# Mutating a minibinder against PIAS1

The starting design is a 67-residue helical minibinder that rests two helices against its target, the E3 SUMO-protein ligase PIAS1 from the obscura subgroup.

Target: MTNQGGVTFGFISDQHPIINDMVNSIKKMVAAHSVQKCFLVNNTFAARPDVPNIMVSLNCPVNERKIKVPCRGLACTHFLCFDAAAYLVKSLCENRWTCPLCHKWTPFHELCIDGYFLHVLQSGLLEQLDFEIKVHRNGAWSVPGREYQSISYISA

Starting design: MSEEKRKILERFKEQIRQNYERMIERNGGKVDERFDFFFKVQIEVFKELMNKEDAEEGVKEMLKIVE

Predicted starting complex, target first:
């Protein structure tokens, strides 16, 4: 018989000191994603020759809030990210370590910071209610509705 | 330990085993601080799910996986 209730951890929150320690450990692994993101952008646009850009959410699929610490697994091939703390809380509470986007096994030691999203989130060009960006064929990004004022190019 | 508690322990052990084996495979036969943090957290969370006696028994079993 399966355990219908699963494993629950009512005392763990995204503010728990152990979560902060784990996030700080992840921050030591900032992946150089500018080249990798260009590859992912090229693959996306290769299937879509008729579009000048794609819309990318800045919200975490785990908690549906704007990502604070943009995180992915090393094996992830998708553009989107999740929030590090949100993933840690979910994974510990569920005792299951699977990427919320691609469903691959994504253990703690294979988590890294997404440098592209980090650059976007730290740019100073986002307002509180900016929950998505446009990503252009050349890897640049902008805010929908404010493209000329926000267009930014990621340098190596 | 009850059958329910045993199933919980076996899930923790499987997660630890998978993480340990992957780390050993990819990190030249050794673990690093990220695995150590994960292992410590798994033990702490497991202890919160068990009484003292079951926690001590389960922690001993988890420790054997990484020996």
């Amino acid at each position: 018989m399966t355990n219908q209730g699963g494993v629950t951890f009512g005392f763990i929150s995204d503010q728990h000191p152990i979560i902060n320690d784990m996030v700080n450990s992840i921050k030591k692994m900032v992946a150089a994603h500018s080249v990798q993101k260009c590859f992912l952008v090229n693959n996306t646009f290769a299937a879509r020759p008729d579009v000048p850009n794609i819309m990318v959410s800045l919200n975490c699929p785990v908690n549906e809030r704007k990502i604070k610490v943009p995180c992915r697994g090393l094996a992830c091939t998708h553009f989107l990210c999740f929030d590090a703390a949100a993933y840690l809380v979910k994974s510990l509470c569920e005792n299951r370590w699977t990427c919320p986007l691609c469903h691959k096994w994504t253990p703690f030691h294979e988590l890294c910071i997404d440098g592209y999203f980090l650059h976007v989130l730290q740019s100073g060009l986002l307002e509180q209610l900016d929950f998505e960006i446009k990503v252009h064929r050349n890897g640049a990004w902008s805010v929908p509705g404010r493209e000329y004022q926000s267009i930014s190019y990621i340098s190596a | 330990m009850s059958e329910e508690k045993r199933k919980i322990l076996e899930r923790f052990k499987e997660q630890i085993r998978q993480n340990y084996e992957r780390m050993i495979e990819r990190n030249g036969g050794k673990v690093d601080e990220r695995f150590d943090f994960f292992f410590k957290v798994q033990i702490e969370v497991f202890k919160e799910l068990m009484n003292k006696e079951d926690a001590e028994e389960g922690v001993k079993e988890m420790l054997k996986i990484v020996e």

Binder helix 1 lies along target loop residues N95, W105 and H109, with R22 and R26 forming salt bridges to target E110. Binder helix 2 covers a largely hydrophobic patch that includes target I18, M22, L92, W97 and F108.

All structures and binding outcomes here are computed, not measured. Each mutant is made from and compared with the incumbent, the best design so far. Mutations always name binder residues.

## R11E+F12H

In helix 1, R11 hydrogen-bonds to the backbone of target E94, and F12 packs against target N95. Is R11E+F12H a predicted upgrade or downgrade for binding?

An upgrade, and it becomes the incumbent. E11 only grazes target Q4 and N95, and H12 grazes N95. These lighter contacts do not explain the gain, and this mutant alone cannot apportion the credit.

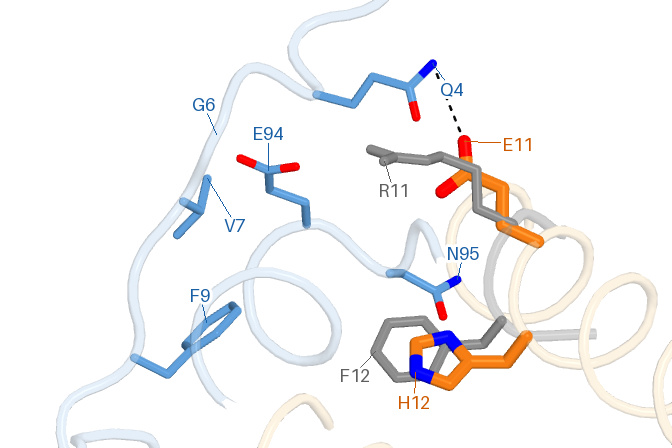
R11E+F12H near target Q4, E94 and N95, with old side chains gray, new ones orange and target residues blue. Dashes in these pictures mark polar contacts in a single prediction; a bond that most other predictions lack is treated as absent in the text.

## E11L+Q15I

E11 brushes target Q4 and N95, while Q15, a turn further along, brushes target N95, W97 and W105. Does E11L+Q15I make the binder less effective in the model?

Yes, far less, and no reliable complex emerges. Hydrophobic side chains may suit this partly polar loop poorly, though either mutation could be responsible.

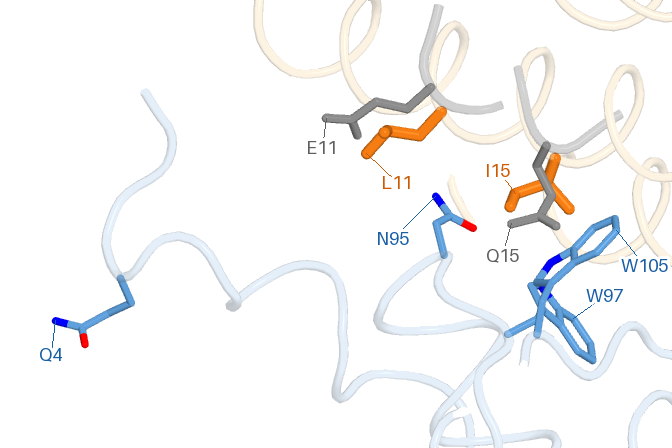
E11L+Q15I with target Q4, N95, W97 and W105.

## Q15K

Here Q15 changes alone, at its light contact with target N95, W97 and W105. Any predicted binding penalty from Q15K?

Yes, a large one, and the binder's placement becomes uncertain. Glutamine's neutral amide may fit where a longer, charged side chain does not.

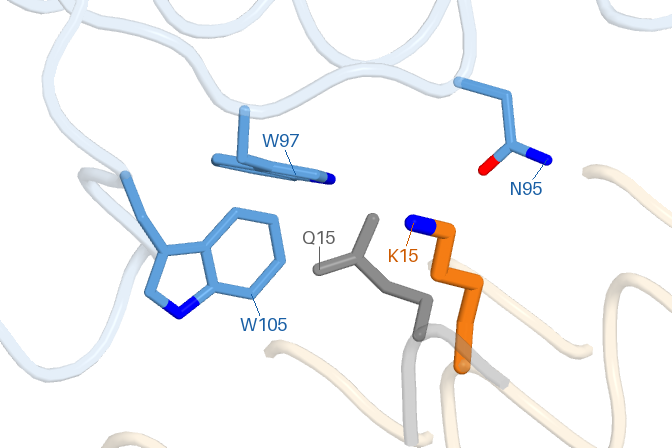
Q15K with target N95, W97 and W105.

## Q15N+F38E

Q15 skims the target loop around N95, and F38, in helix 2, packs against target M22, W97 and F108. Is Q15N+F38E a computed upgrade or downgrade?

A steep downgrade, with no dependable binding arrangement. Burying a carboxylate among hydrophobic residues is probably costly, but the shorter amide at 15 may also contribute.

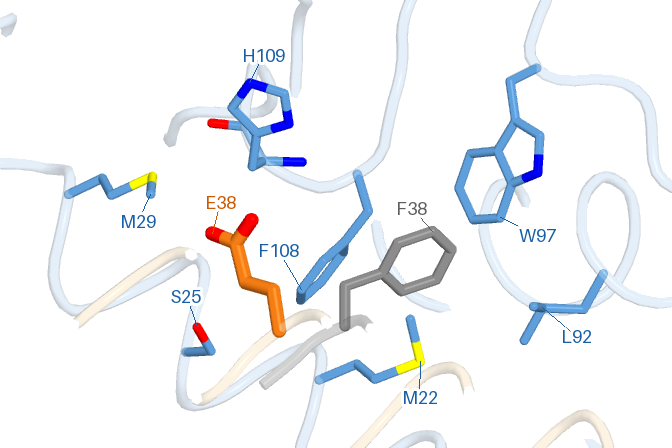
F38E with target M22, L92, W97 and F108.

## E11R

E11 barely reaches target Q4 and N95, and this mutation restores the original arginine. Is E11R expected to make the binder less effective?

No, it is about equally effective, so E11 stays. R11 hydrogen-bonds to the backbone of target E94 and N95, but nearby target R96 shares its charge and may offset that benefit. Since this mutant differs from the start only by F12H, the histidine probably accounts for the earlier gain.

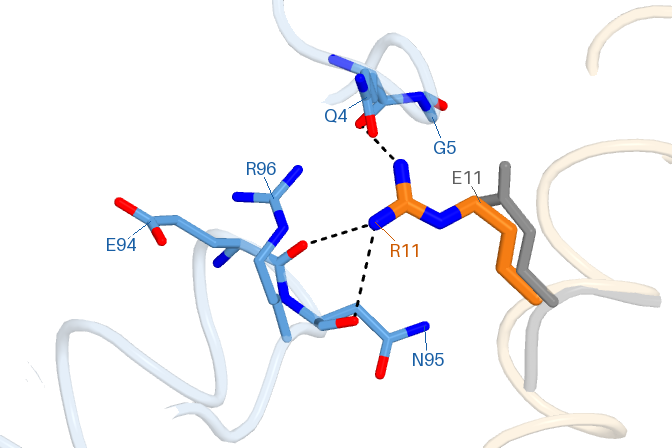
E11R with target E94, N95 and R96.

## F38W

F38 sits against target M22, W97 and F108. Does the model show any binding penalty from F38W?

None; it is a bonus, and W38 joins the incumbent. The tryptophan packs against target W97 and F108, though no longer M22, and binder Q15 gains a hydrogen bond to the backbone of target N95. The larger ring may fill this aromatic patch better and help seat helix 1.

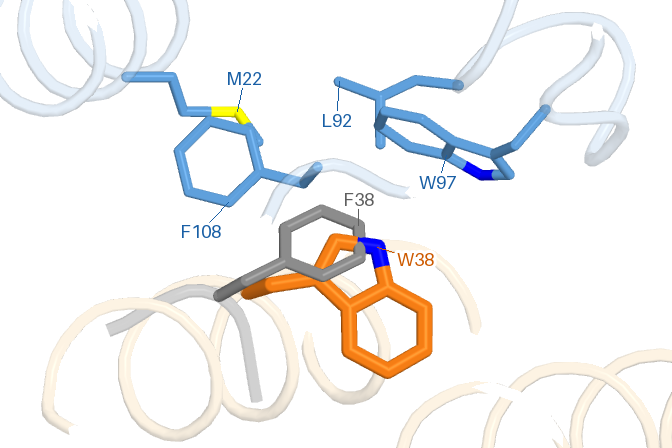
F38W with target M22, L92, W97 and F108.

## Q42E

Q42, in helix 2, hydrogen-bonds to target N95. For predicted binding, is Q42E an upgrade or a downgrade?

A downgrade. E42 loses the bond and only skims target L92, N95 and W97. Glutamate has nearly the same shape, so the likely problem is the loss of the amide's hydrogen-bond donor, or a charge beside hydrophobic residues.

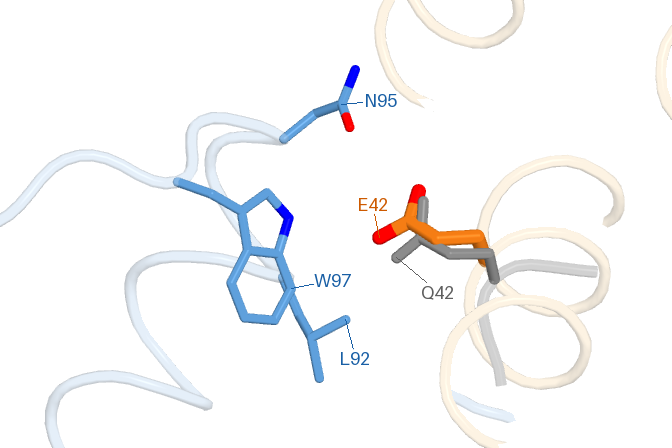
Q42E with target L92, N95 and W97.

## R22G

R22, in helix 1, lies against target W105, H109 and E110 and forms a salt bridge with E110. Does R22G weaken modelled binding?

Yes, it does. G22 keeps no consistent contact with the target. Losing both packing and the charge pair probably explains this, and glycine may also loosen the helix.

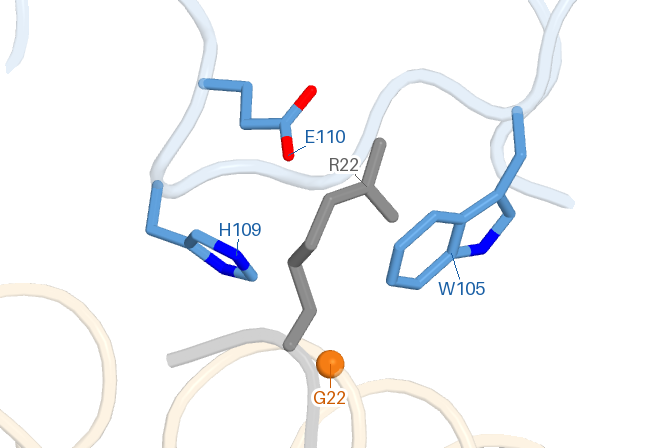
R22G with target W105, H109 and E110.

## R22F+F35L

R22 supplies that packing and salt bridge, while F35, in helix 2, just reaches target H109. Any computed penalty from R22F+F35L?

Yes, a heavy one, and the model cannot place the binder with confidence. Phenylalanine offers bulk but cannot pair with target E110, which fits the glycine result. The share due to F35L is unknown.

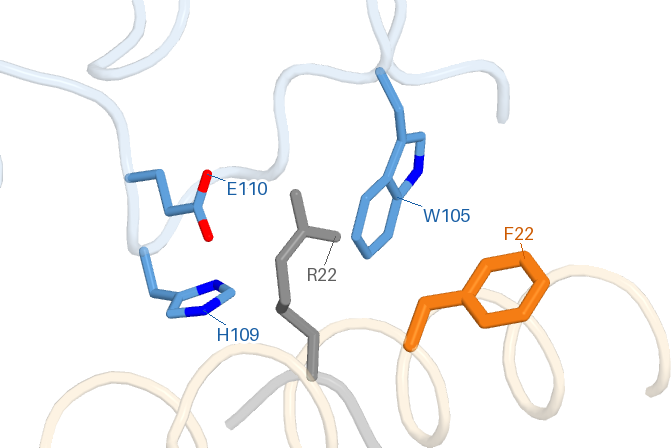
R22F with target W105, H109 and E110.

## F37E

F37, in helix 2, packs against target D21, M22, S25 and F108. Is F37E predicted to be an upgrade or a downgrade?

A large downgrade. E37 still meets target M22 and F108 and hydrogen-bonds to S25, and binder R34 gains packing against F108. However, binder Q15 loses its backbone bond and R22 loses its packing against target H109. A negative charge probably sits badly on this hydrophobic surface, close to target D21.

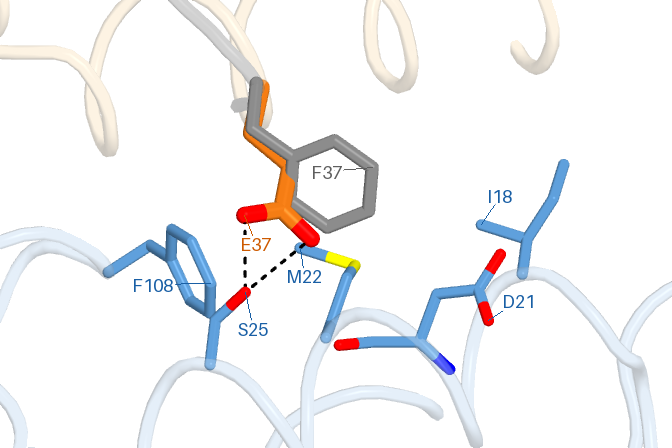
F37E with target D21, M22, S25 and F108.

## Q15Y

In the incumbent, Q15 hydrogen-bonds to the backbone of target N95. Does Q15Y leave the binder less effective in the prediction?

Yes, much less, and no trustworthy pose is found. The bulky ring may crowd the loop and forfeit the bond. Together with Q15K, this suggests that the site is particular about glutamine's size and chemistry.

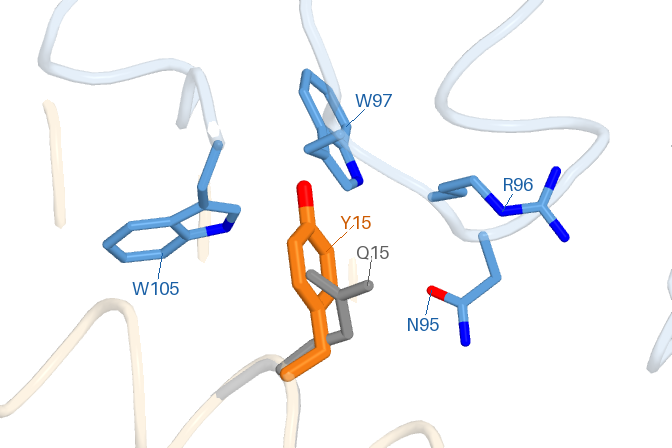
Q15Y laid onto the earlier design's pose, with target N95, R96, W97 and W105.

## E48D

E48, further along helix 2, rests against target F11. Is any binding penalty expected from E48D?

None, and no bonus either, so E48 stays. D48 packs against target T8 and F9 and hydrogen-bonds to the F9 backbone, while binder R34 loses its packing against target M29. The changes appear to cancel.

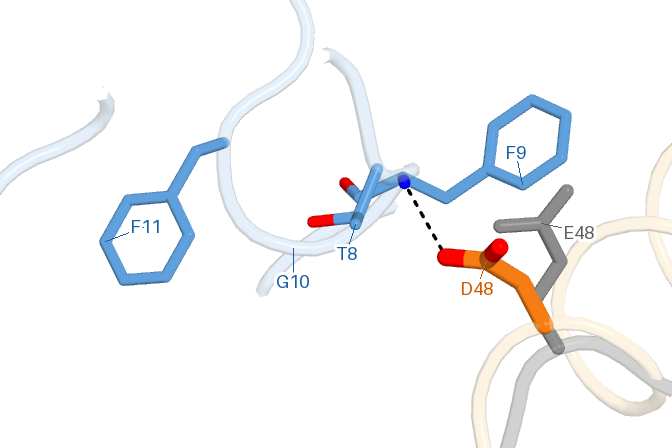
E48D with target T8, F9 and F11.

## F37H+E48Q

F37 covers target D21, M22, S25 and F108, and E48 meets target F11. In the model, is F37H+E48Q an upgrade or a downgrade?

A severe downgrade that leaves the pose unresolved. A polar ring at 37 may suit the hydrophobic patch poorly, as glutamate seemed to, but E48Q cannot be ruled out.

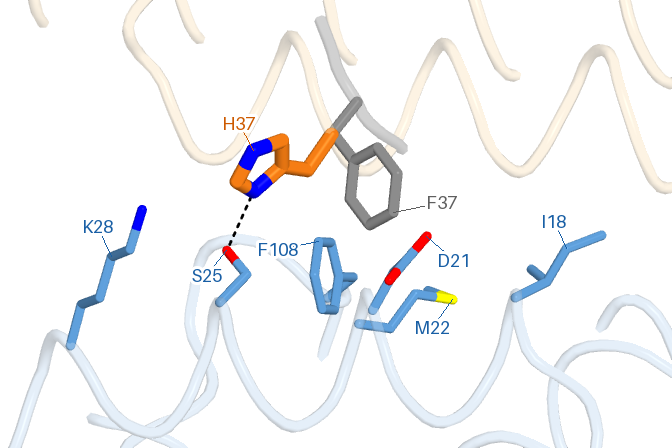
F37H with target D21, M22, S25 and F108.

## N19T+Q42P

N19, in helix 1, now only brushes target W105, P107, F108 and H109, while Q42 hydrogen-bonds to target N95. Does N19T+Q42P reduce predicted binding?

Yes, sharply, and no convincing complex forms. Proline removes the bonding amide and probably distorts helix 2. Threonine's branched side chain may add to the damage.

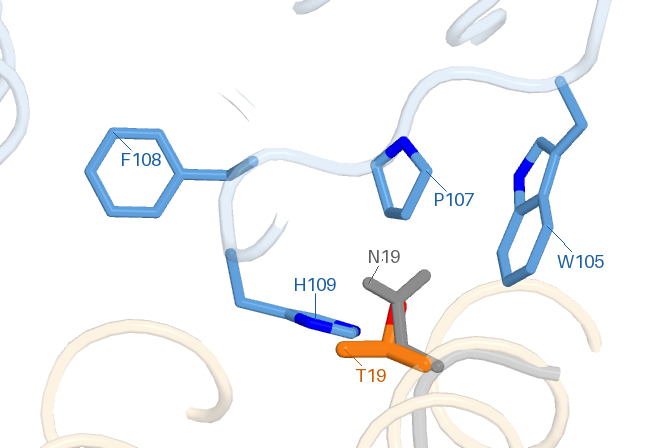
N19T laid onto the earlier design's pose, with target W105, P107, F108 and H109.

## F37L

F37 spans target D21, M22, S25 and F108. Any modelled binding penalty from F37L?

None; it is a large bonus, and this mutant becomes the incumbent. L37 packs against target M22 and F108 but no longer the polar D21 and S25. Glutamate reached the same hydrophobic pair and fared badly, so the gain probably comes from a side chain that is both compact and nonpolar.

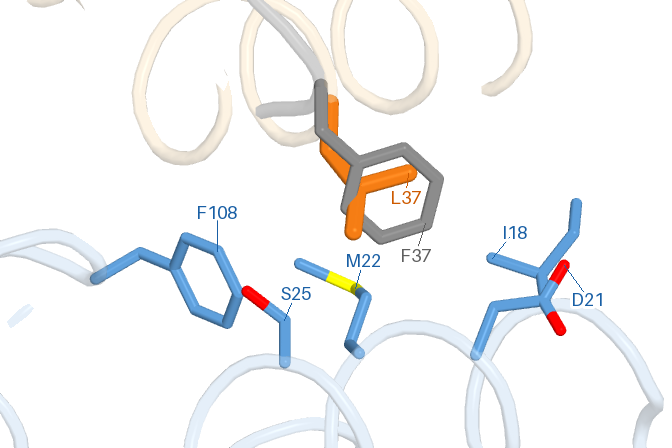
F37L with target D21, M22, S25 and F108.

## N19I

N19 lightly touches target W105, P107, F108 and H109. Is N19I an upgrade or a downgrade for computed binding?

A large downgrade. I19 packs against target W105 and P107, but binder R22 loses its packing against target H109. A branched side chain here may disturb how helix 1 meets the loop, which would also fit the threonine-containing mutant.

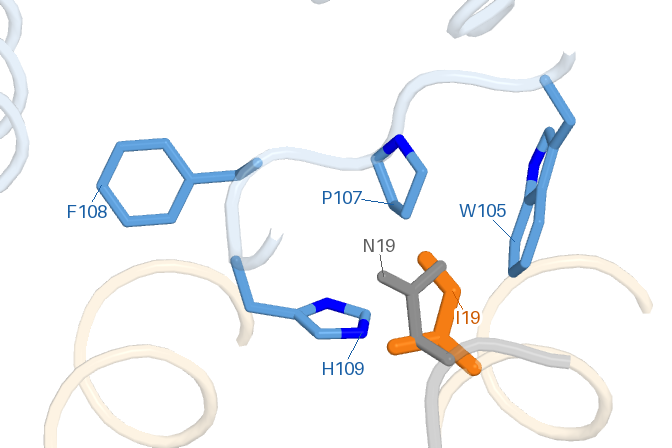
N19I with target W105, P107, F108 and H109.

## What the target wants

The best design overall carries R11E+F12H+F37L+F38W. It is predicted to bind far better than the start, with a confidently modelled interface.

Final design: MSEEKRKILEEHKEQIRQNYERMIERNGGKVDERFDLWFKVQIEVFKELMNKEDAEEGVKEMLKIVE

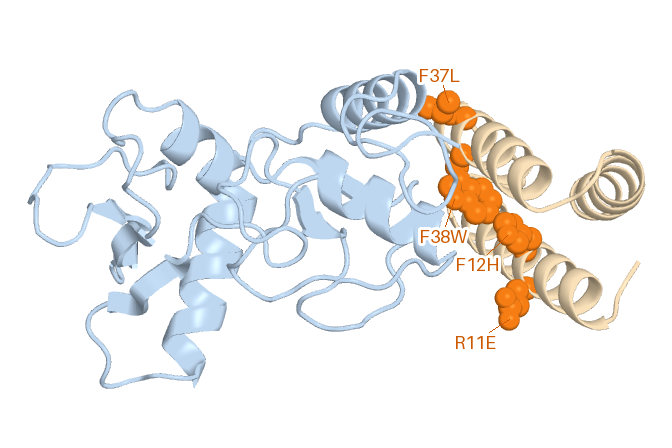
The final complex, with the target pale blue, the binder pale orange and side chains that differ from the start as orange spheres.

The predictions favor a hydrophobic center on helix 2: leucine at 37 against target M22 and F108, and tryptophan at 38 against target W97 and F108. Binder V41 and V45, neither of them varied, extend this packing to target I18, M22 and L92.

Around that center, the predictions favor specific polar side chains. Target N95 takes hydrogen bonds from glutamines at 15 and 42 and packs against histidine at 12. Target E110 pairs with arginine at 22 and with the unvaried R26, while binder Q18, M23 and R34 add contacts at target W105 and H109. Asparagine is preferred at 19 despite its light touch. There is some freedom at 11 (glutamate or arginine) and 48 (glutamate or aspartate).

The models argue against charge in the hydrophobic center, against replacing Q15, R22 or Q42, and against branched side chains at 19, even when they add packing.